Single and combined substitutions in a nanobody against a fungal dirigent protein

The target was a dirigent protein from leotiomyceta, and the binder was a nanobody; residues are numbered sequentially along each chain.

Target sequence: MLRSATIALAALSAIASAANITTLKPSSLTPFLHMDLKVEDSTFVTTTNGILTGQANNQGGTFSGNITGTVLKLGTEYETFPTAGMQAQSTYDNVFSLNTTDGTAMLLTVAANIHYTPNADGTIQLRGFGRMTFGASTPQYEYLTYGDYVTEFEAIYPSGKVSVDVFELGSSGHY

Starting binder sequence: DVQLQASGGGSVQAGGSLRLSCVASQNVSIFDIMGWYRQVPGSQRERVALIFVRLLDYAGSVEGRFTISRDNAKNSIYLQMNNLKPEDSAVYYCRAYRGGDYWGQGTQVTVSS

Here is the predicted structure of the unmutated complex.
Amino acid sequence: MLRSATIALAALSAIASAANITTLKPSSLTPFLHMDLKVEDSTFVTTTNGILTGQANNQGGTFSGNITGTVLKLGTEYETFPTAGMQAQSTYDNVFSLNTTDGTAMLLTVAANIHYTPNADGTIQLRGFGRMTFGASTPQYEYLTYGDYVTEFEAIYPSGKVSVDVFELGSSGHY
Amino acid sequence: DVQLQASGGGSVQAGGSLRLSCVASQNVSIFDIMGWYRQVPGSQRERVALIFVRLLDYAGSVEGRFTISRDNAKNSIYLQMNNLKPEDSAVYYCRAYRGGDYWGQGTQVTVSS
């Protein structure tokens, strides 16, 4: 196989023949807020069907961006590991209690998948992707309930910290 | 206060097999990370295999030849080492982590060509 010659001809053909896989342009992702969370180690229970569930109490944190405030030490996060084989993934569910700098309470519901990658030094890289949904307690923040929010977050286990970015999805229209 | 006792090392010819054992003074199911590391004189300790919750991971040099496992009933983890090579010769240490690191005393593996 002549990689350099084949790549050159394929590249010209691919550029000329490149088609959009989708009819919609890729969605926009507008930075919305950042969170810094404290976390604790989970307590695990394996049920008789082999499903492994971890639970940990929320340890609080801060958030800043289009809205700013603190994350309260309320509620429990859940992680579920599948029964099958060696799996480098879990599902993650949580409801954060937020307190904005103006003193307003809000809920932030999270549903995500977490991916795990062992590092050479014996730590574990965590990277999660998911959806977030706001629950507003006042009309001032009701507009958040109409937005579409996604998250990417990362951590090094065991650091006790998670860095979270939240983006607002938007349409970029058709090609 | 967790104690780890590593055993099962020894001398073997290339192509042979050994099974390392690490017995914990507490239930091994409580640890978030358990694993095996190895060290030759003059080098840093390197990861051989680990268990994180349900994720199993191996160094590239041992993948397909070594298998890590956990037996909660015996408070133990194991390293099954097959098709051993001279470059696998090292002191092997077991590790457990929950809120802090715990290390076994090590067991010598020597592979002759």

Every structure and every change in binding reported here was computed by a model that scores predicted interfaces; nothing was measured.

1. The first candidate carried L55→N, in CDR2 of the binder. In the starting design, which was the first incumbent, L55 packed against A88, Y116 and P118 of the target, a largely nonpolar patch. Against the target, L55→N was predicted to make for a worse binder, and the starting design remained the incumbent. The model could not place N55 with any confidence, so its new contacts are unknown. A likely reason is polarity: asparagine offers an amide where leucine had offered a greasy surface to nonpolar neighbors.

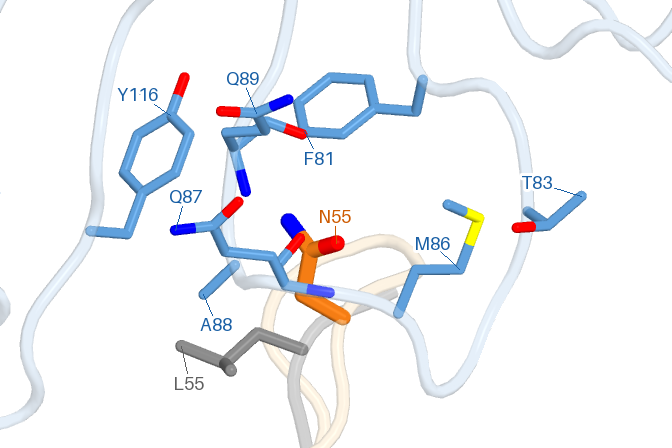
Close-up of L55→N with target residues F81, T83, M86, Q87, A88, Q89 and Y116; the old side chain is gray, the new one orange and the target's residues blue. In every panel, a dashed line is a polar contact in that particular model; the description keeps to bonds found in a majority of the models.

2. The next candidate carried F52→M, also in CDR2. The incumbent's F52 lay against Y116, I124 and Y157 of the target, joining two aromatic residues and an aliphatic one. Against the incumbent, the F52→M variant was predicted to lose on affinity, and by a large margin, so it was not carried forward. No reliable position emerged for M52. Because methionine is also nonpolar, the loss probably reflects the missing aromatic ring rather than a change in polarity.

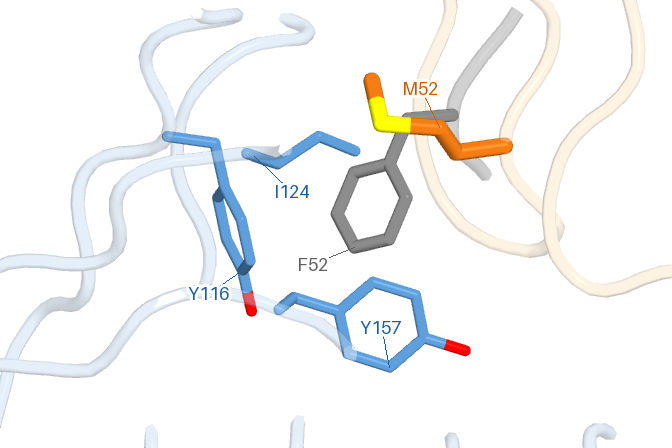
Close-up of F52→M with target residues Y116, I124 and Y157.

3. This candidate combined L50→Y and F52→Y in CDR2 with R95→Q in CDR3. In the incumbent, L50 packed on the target's I124, F52 packed on Y116, I124 and Y157, and the R95 side chain hydrogen-bonded to the backbone of G122. With all three substitutions introduced, the predicted verdict for binding was a large impairment, and the incumbent stood. None of the new side chains was placed dependably. The set swapped an aliphatic side chain for an aromatic one, added a hydroxyl to another ring and removed a positive charge; since these changes came together, the loss cannot be assigned to any one of them.

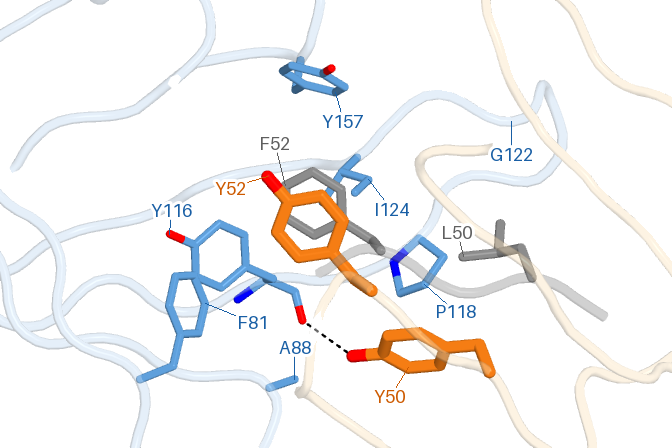
Close-up of F52→Y and L50→Y with target residues F81, A88, Y116, P118, G122, I124 and Y157.

4. The candidate here carried Y97→S, in CDR3. The incumbent's Y97 packed on Y157 and P158, near the end of the target chain. With the Y97→S variant, binding to the target was expected to increase relative to the incumbent, and this design became the new incumbent. S97 itself kept only a marginal touch on P158. The larger changes were in CDR1 of the binder: I30 now packed on F44, F31 packed on S42, and the backbone of F31 hydrogen-bonded to Y157. D32 gave up its own contacts with Y157 but also moved away from the target's D41, which carries the same negative charge. Relief of that repulsion may have contributed, though the contacts do not prove it.

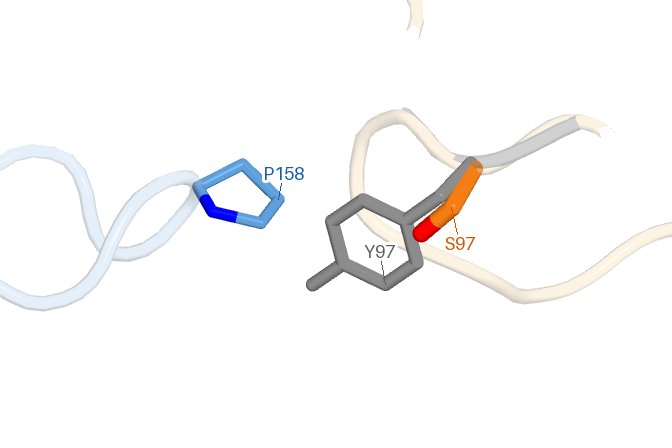
Close-up of Y97→S with target residue P158, the old binder laid onto the new pose.

5. D57→W, in CDR2, was introduced next. D57 packed on the target's P118, a modest contact for a charged side chain. In this model, D57→W appeared to leave the binder no better or worse at binding the target, and the incumbent was retained. W57 nevertheless reached much further, packing on A88, Y116, P118 and I124, and R47 in the binder's framework also came to rest on P118. In exchange, L55 lost its packing on P118, and R95 lost its hydrogen bond to the backbone of G122. The level result may mean that the tryptophan's added nonpolar surface was offset by those losses.

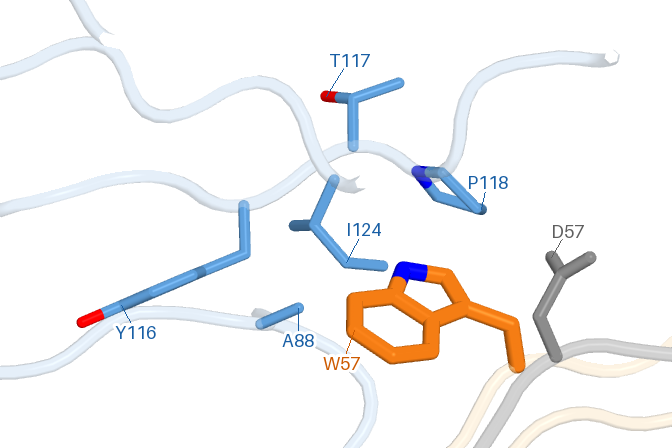
Close-up of D57→W with target residues A88, Y116, T117, P118 and I124.

6. A CDR1 substitution, D32→N, followed. In the incumbent, D32 no longer made any lasting contact with the target. On our reading of the prediction, D32→N was a loss for binding, and the incumbent was unchanged. N32 did hydrogen-bond to Y157 and pack against it, while R98 of the binder gained hydrogen bonds to T43 and to the backbone of S42. The neighboring CDR1 contacts disappeared, however: I30 left F44, and F31 lost both its packing on S42 and its backbone hydrogen bond to Y157. With contacts exchanged rather than simply lost, the pose does not explain why the balance was unfavorable.

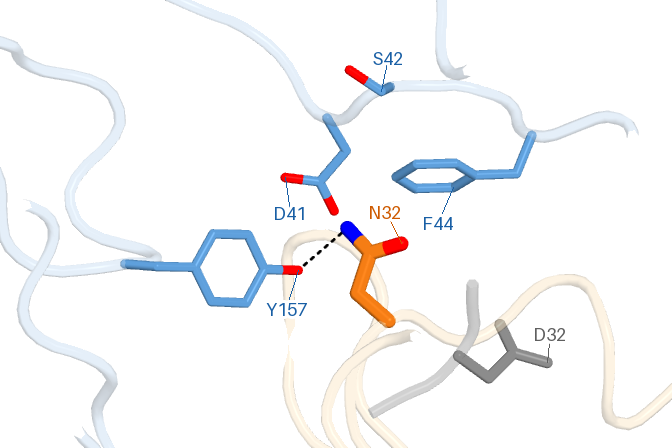
Close-up of D32→N with target residues D41, S42, F44 and Y157, the old binder laid onto the new pose.

7. This candidate brought together D32→N and I33→L in CDR1 and D57→W in CDR2. In the incumbent, D32 had no lasting contact, I33 packed on T123, I124 and Y157 of the target, and D57 packed on P118. Against the target, the D32→N, I33→L and D57→W set was predicted to make for a better binder, and it became the new incumbent. The binder settled into a shifted pose. There N32 hydrogen-bonded to the backbone of S42 and packed on F44, L33 kept I124 and Y157, and W57 packed on Y116, P118 and I124. In CDR2, V53 gained L52, while R54 and L55 both gained F81; the earlier contacts of I30 and F31 were lost. D32→N had been predicted to hurt by itself in the same background, so the benefit seems to depend on the combination, and the share owed to each substitution remains unresolved.

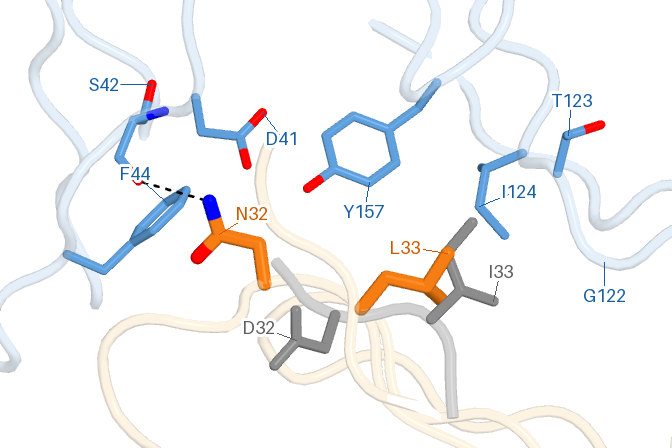
Close-up of I33→L and D32→N with target residues D41, S42, F44, G122, T123, I124 and Y157.

8. The candidate carried R98→M, in CDR3. In the incumbent, the R98 side chain hydrogen-bonded to T43 and to the backbone of D41 and S42, and also packed on D41. Against the incumbent, the R98→M variant was predicted to lose heavily on affinity, and it was set aside. M98 only grazed D41 and Y157. N32 turned toward those same two residues, giving up F44 and its hydrogen bond to the backbone of S42, and the backbone of G99 lost its hydrogen bond to D41. The likely reason is that methionine has neither the positive charge that suits D41 nor arginine's capacity for hydrogen bonding.

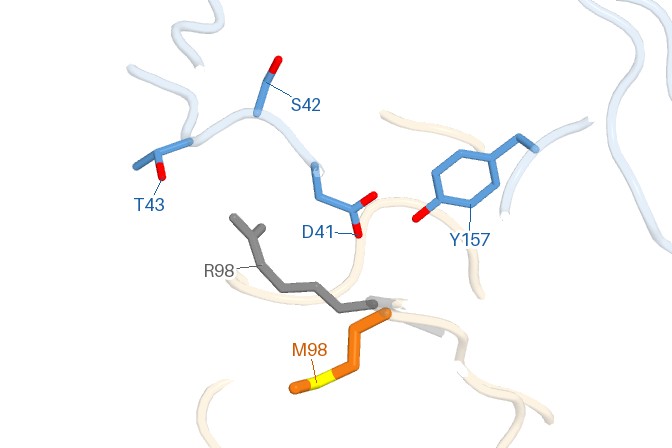
Close-up of R98→M with target residues D41, S42, T43 and Y157.

9. R95→H, in CDR3, was the next substitution. The incumbent's R95 side chain hydrogen-bonded to the backbone of the target's G122. With R95→H introduced, the predicted verdict for binding was a large impairment, and the incumbent stayed in place. H95 had no lasting contact with the target. R47 packed on G122 instead, and L55 gained P118 but lost F81; N32 moved from F44 to D41, and V53 lost L52. Histidine is shorter than arginine, which may be why the link to G122 was not kept.

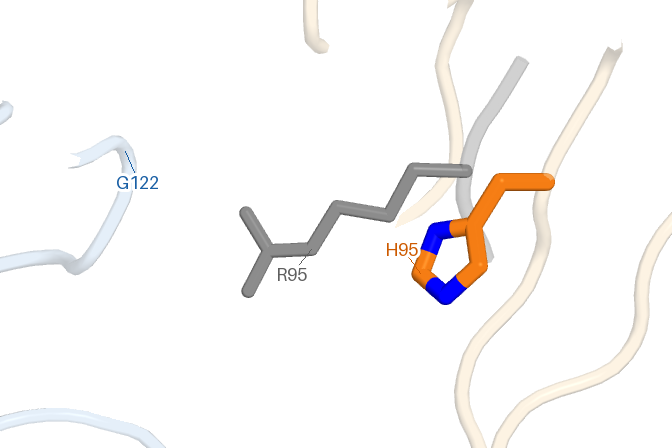
Close-up of R95→H with target residue G122.

10. L50→Y, one of the substitutions from the earlier CDR2 and CDR3 set, was now tried alone. The incumbent's L50 made only light contact with P118, G122 and I124. With the L50→Y variant, binding to the target was expected to fall far below that of the incumbent, which was kept. Y50 appeared well engaged, hydrogen-bonding to the backbone of G122 and packing on G122 and I124. The whole pose moved, however: L33 lost I124, V53 lost L52, and R47 exchanged a hydrogen bond to the backbone of N119 for one to the backbone of D121. N32 also gained packing and a hydrogen bond with D41. The contacts at position 50 do not account for the loss; the added bulk may have forced the shift.

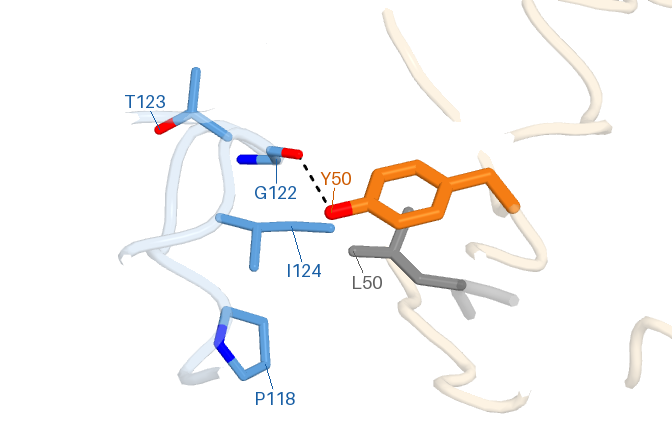
Close-up of L50→Y with target residues P118, G122, T123 and I124.

11. A second aromatic candidate at the same CDR2 position carried L50→F. The side chain being replaced was the same lightly engaged leucine, near P118, G122 and I124. In this model, L50→F appeared to leave the binder much worse at binding the target, and the incumbent remained. F50 packed on P118 and I124, and N32 gained packing and a hydrogen bond with D41. At the same time, W57 lost its packing on Y116 and I124. The larger ring may have crowded the tryptophan, which would make its own new contacts a poor exchange.

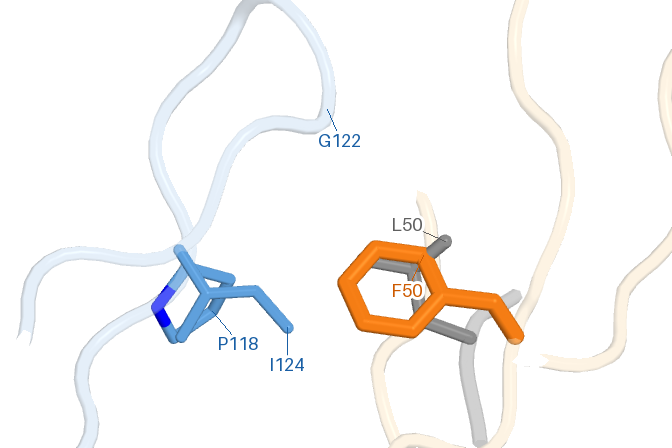
Close-up of L50→F with target residues P118, G122 and I124.

12. Three substitutions were combined here: R54→K and L55→R in CDR2, and G99→W in CDR3. In the incumbent, the R54 side chain hydrogen-bonded to the backbone of G50 and P82 and packed on L52 and F81; L55 packed on F81, A88 and Y116; and the backbone of G99 hydrogen-bonded to D41. We read the prediction for this set as a loss for binding, and the incumbent was not replaced. K54 kept only its packing on L52. R55 hydrogen-bonded to the backbone of Q87 and packed on Q87, A88 and Y116, while W99 scarcely met D41. Lysine retains arginine's charge but has fewer groups for hydrogen bonding, which may have mattered, yet the set does not show which substitution did the damage.

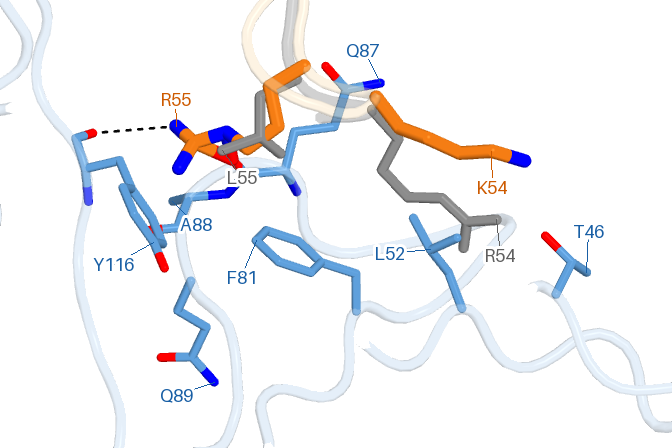
Close-up of L55→R and R54→K with target residues T46, L52, F81, Q87, A88, Q89 and Y116.

13. The candidate carried L55→Y alone, in CDR2. The incumbent's L55 packed on F81, A88 and Y116. Against the target, L55→Y was predicted to make for a worse binder, and the incumbent held. Y55 kept F81 and A88 and added a hydrogen bond to the backbone of Q89, but it lost Y116. Nearby, V53 lost L52, R54 lost its packing on F81, and R47 lost its hydrogen bond to the backbone of N119. N32 again gained D41. Tyrosine's larger size may have disturbed these neighbors, at a cost that one new hydrogen bond did not repay.

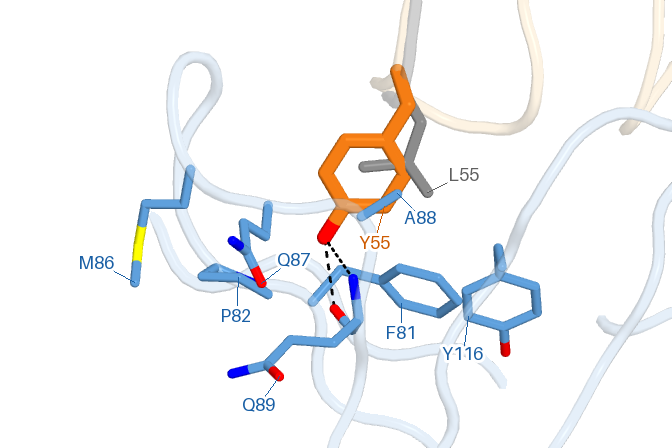
Close-up of L55→Y with target residues F81, P82, M86, Q87, A88, Q89 and Y116.

14. W57→L, in CDR2, came next. In the incumbent, W57 packed on Y116, P118 and I124 of the target. Against the incumbent, the W57→L variant was predicted to lose on affinity by a wide margin, and it was not adopted. L57 packed on P118 alone. R47 lost its hydrogen bond to the backbone of N119 and V53 lost L52, while N32 gained packing on D41. Leucine is nonpolar too, so the simplest inference is that it was too small to cover the surface that tryptophan had covered.

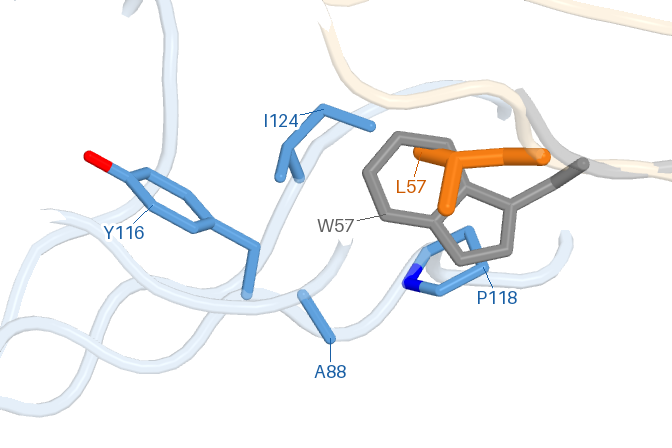
Close-up of W57→L with target residues A88, Y116, P118 and I124.

15. Position 50 in CDR2 was varied again, now as L50→S. L50 still made only light contact with P118, G122 and I124 in the incumbent. With L50→S introduced, the predicted verdict for binding was a large impairment, leaving the incumbent as it was. S50 made no lasting contact. L33 lost I124, and N32 moved to D41 and Y157, giving up F44 and the backbone of S42. Serine is small and polar, and probably left the nonpolar surface near I124 poorly covered.

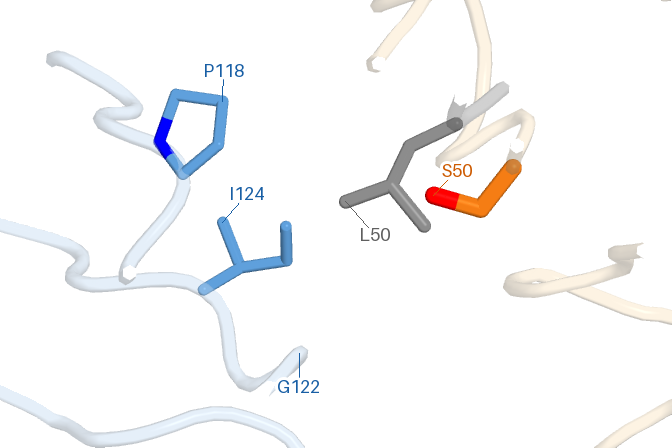
Close-up of L50→S with target residues P118, G122 and I124.

16. The candidate carried S97→V, returning to the CDR3 position that had earlier been changed from tyrosine. S97 made only slight contact with D41, Y157 and P158 of the target. With the S97→V variant, binding to the target was expected to increase relative to the incumbent, and this design became the new incumbent. V97 packed on P158, and no other change in contacts stood out. Valine is compact and nonpolar, which plausibly suits a proline better than serine's hydroxyl does.

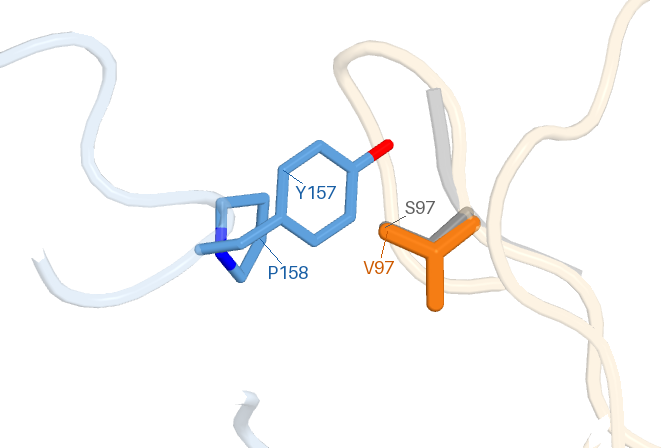
Close-up of S97→V with target residues Y157 and P158.

17. R98→F, in CDR3, was the other substitution examined at this arginine. In the incumbent, R98 formed a salt bridge with D41 and packed on it, and its side chain hydrogen-bonded to T43 and to the backbone of S42. In this model, R98→F appeared to leave the binder far worse at binding the target, and the incumbent was kept. F98 had no lasting contact, and the pose shifted. I30 and F31 packed on F44, and L50 packed on P118, while N32 lost F44 and the backbone of S42, and L33 lost Y157. As with methionine, the probable cause is the loss of the positive charge facing D41.

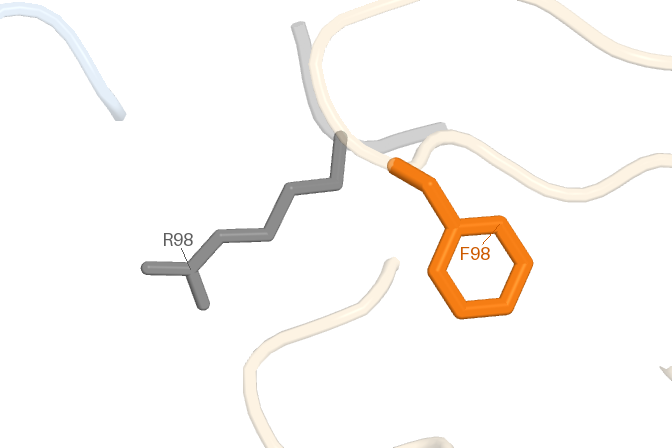
Close-up of R98→F, the old binder laid onto the new pose, with no target residue close enough to be drawn.

The best design overall was therefore the S97→V candidate. It differed from the starting design by D32→N, I33→L, D57→W and, at position 97, tyrosine replaced by valine. It was predicted to bind far better than the starting design, and its modeled interface was confident.

Final binder sequence: DVQLQASGGGSVQAGGSLRLSCVASQNVSIFNLMGWYRQVPGSQRERVALIFVRLLWYAGSVEGRFTISRDNAKNSIYLQMNNLKPEDSAVYYCRAVRGGDYWGQGTQVTVSS

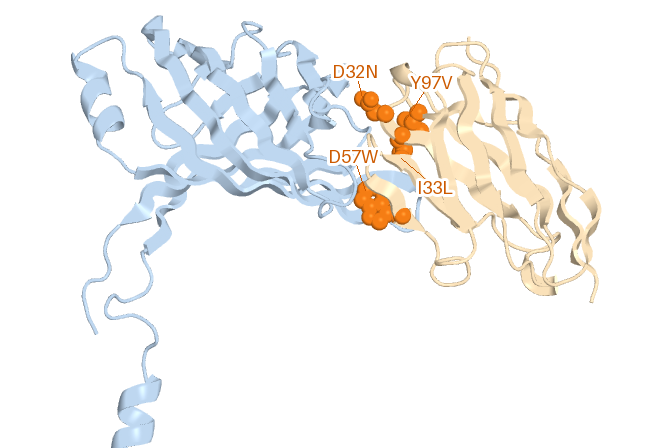
The whole final complex, with the target in pale blue, the binder in pale orange and the side chains that differ from the start as orange spheres.

For this target, the predictions favor a binder with a nonpolar CDR2 surface flanked by well-placed arginines. Position 50 favored leucine: tyrosine, phenylalanine and serine were each predicted to be far worse, even where they gained contacts. Position 52 favored phenylalanine over methionine, against Y116, I124 and Y157; tyrosine was tried there only within a losing set. Position 55 favored leucine over asparagine or tyrosine, near F81, A88 and Y116, and arginine there was seen only in a losing combination. At position 57, a broad aromatic side chain suited Y116, P118 and I124, but its value depended on context: tryptophan was neutral in the starting design, yet cutting it back to leucine later was costly.

In CDR3, R98 should keep its positive charge beside D41, since both uncharged replacements were predicted to be far worse. R95 should be kept for its hydrogen bond to the backbone of G122; histidine was far worse there, and glutamine was tested only alongside other changes. Position 97 favored a compact side chain, with valine, which is nonpolar, preferred over serine beside P158.

CDR1 is less settled. N32 was unfavorable alone but part of a favorable set, and L33 was never tested by itself. R54 also merits caution, because its only replacement came in a losing combination. The main things to avoid are extra bulk or polarity at position 50, polar or oversized side chains at position 55, and the loss of arginine at positions 95 and 98. A new contact alone was not a dependable sign of better predicted binding, because several losing candidates gained contacts while disturbing their neighbors.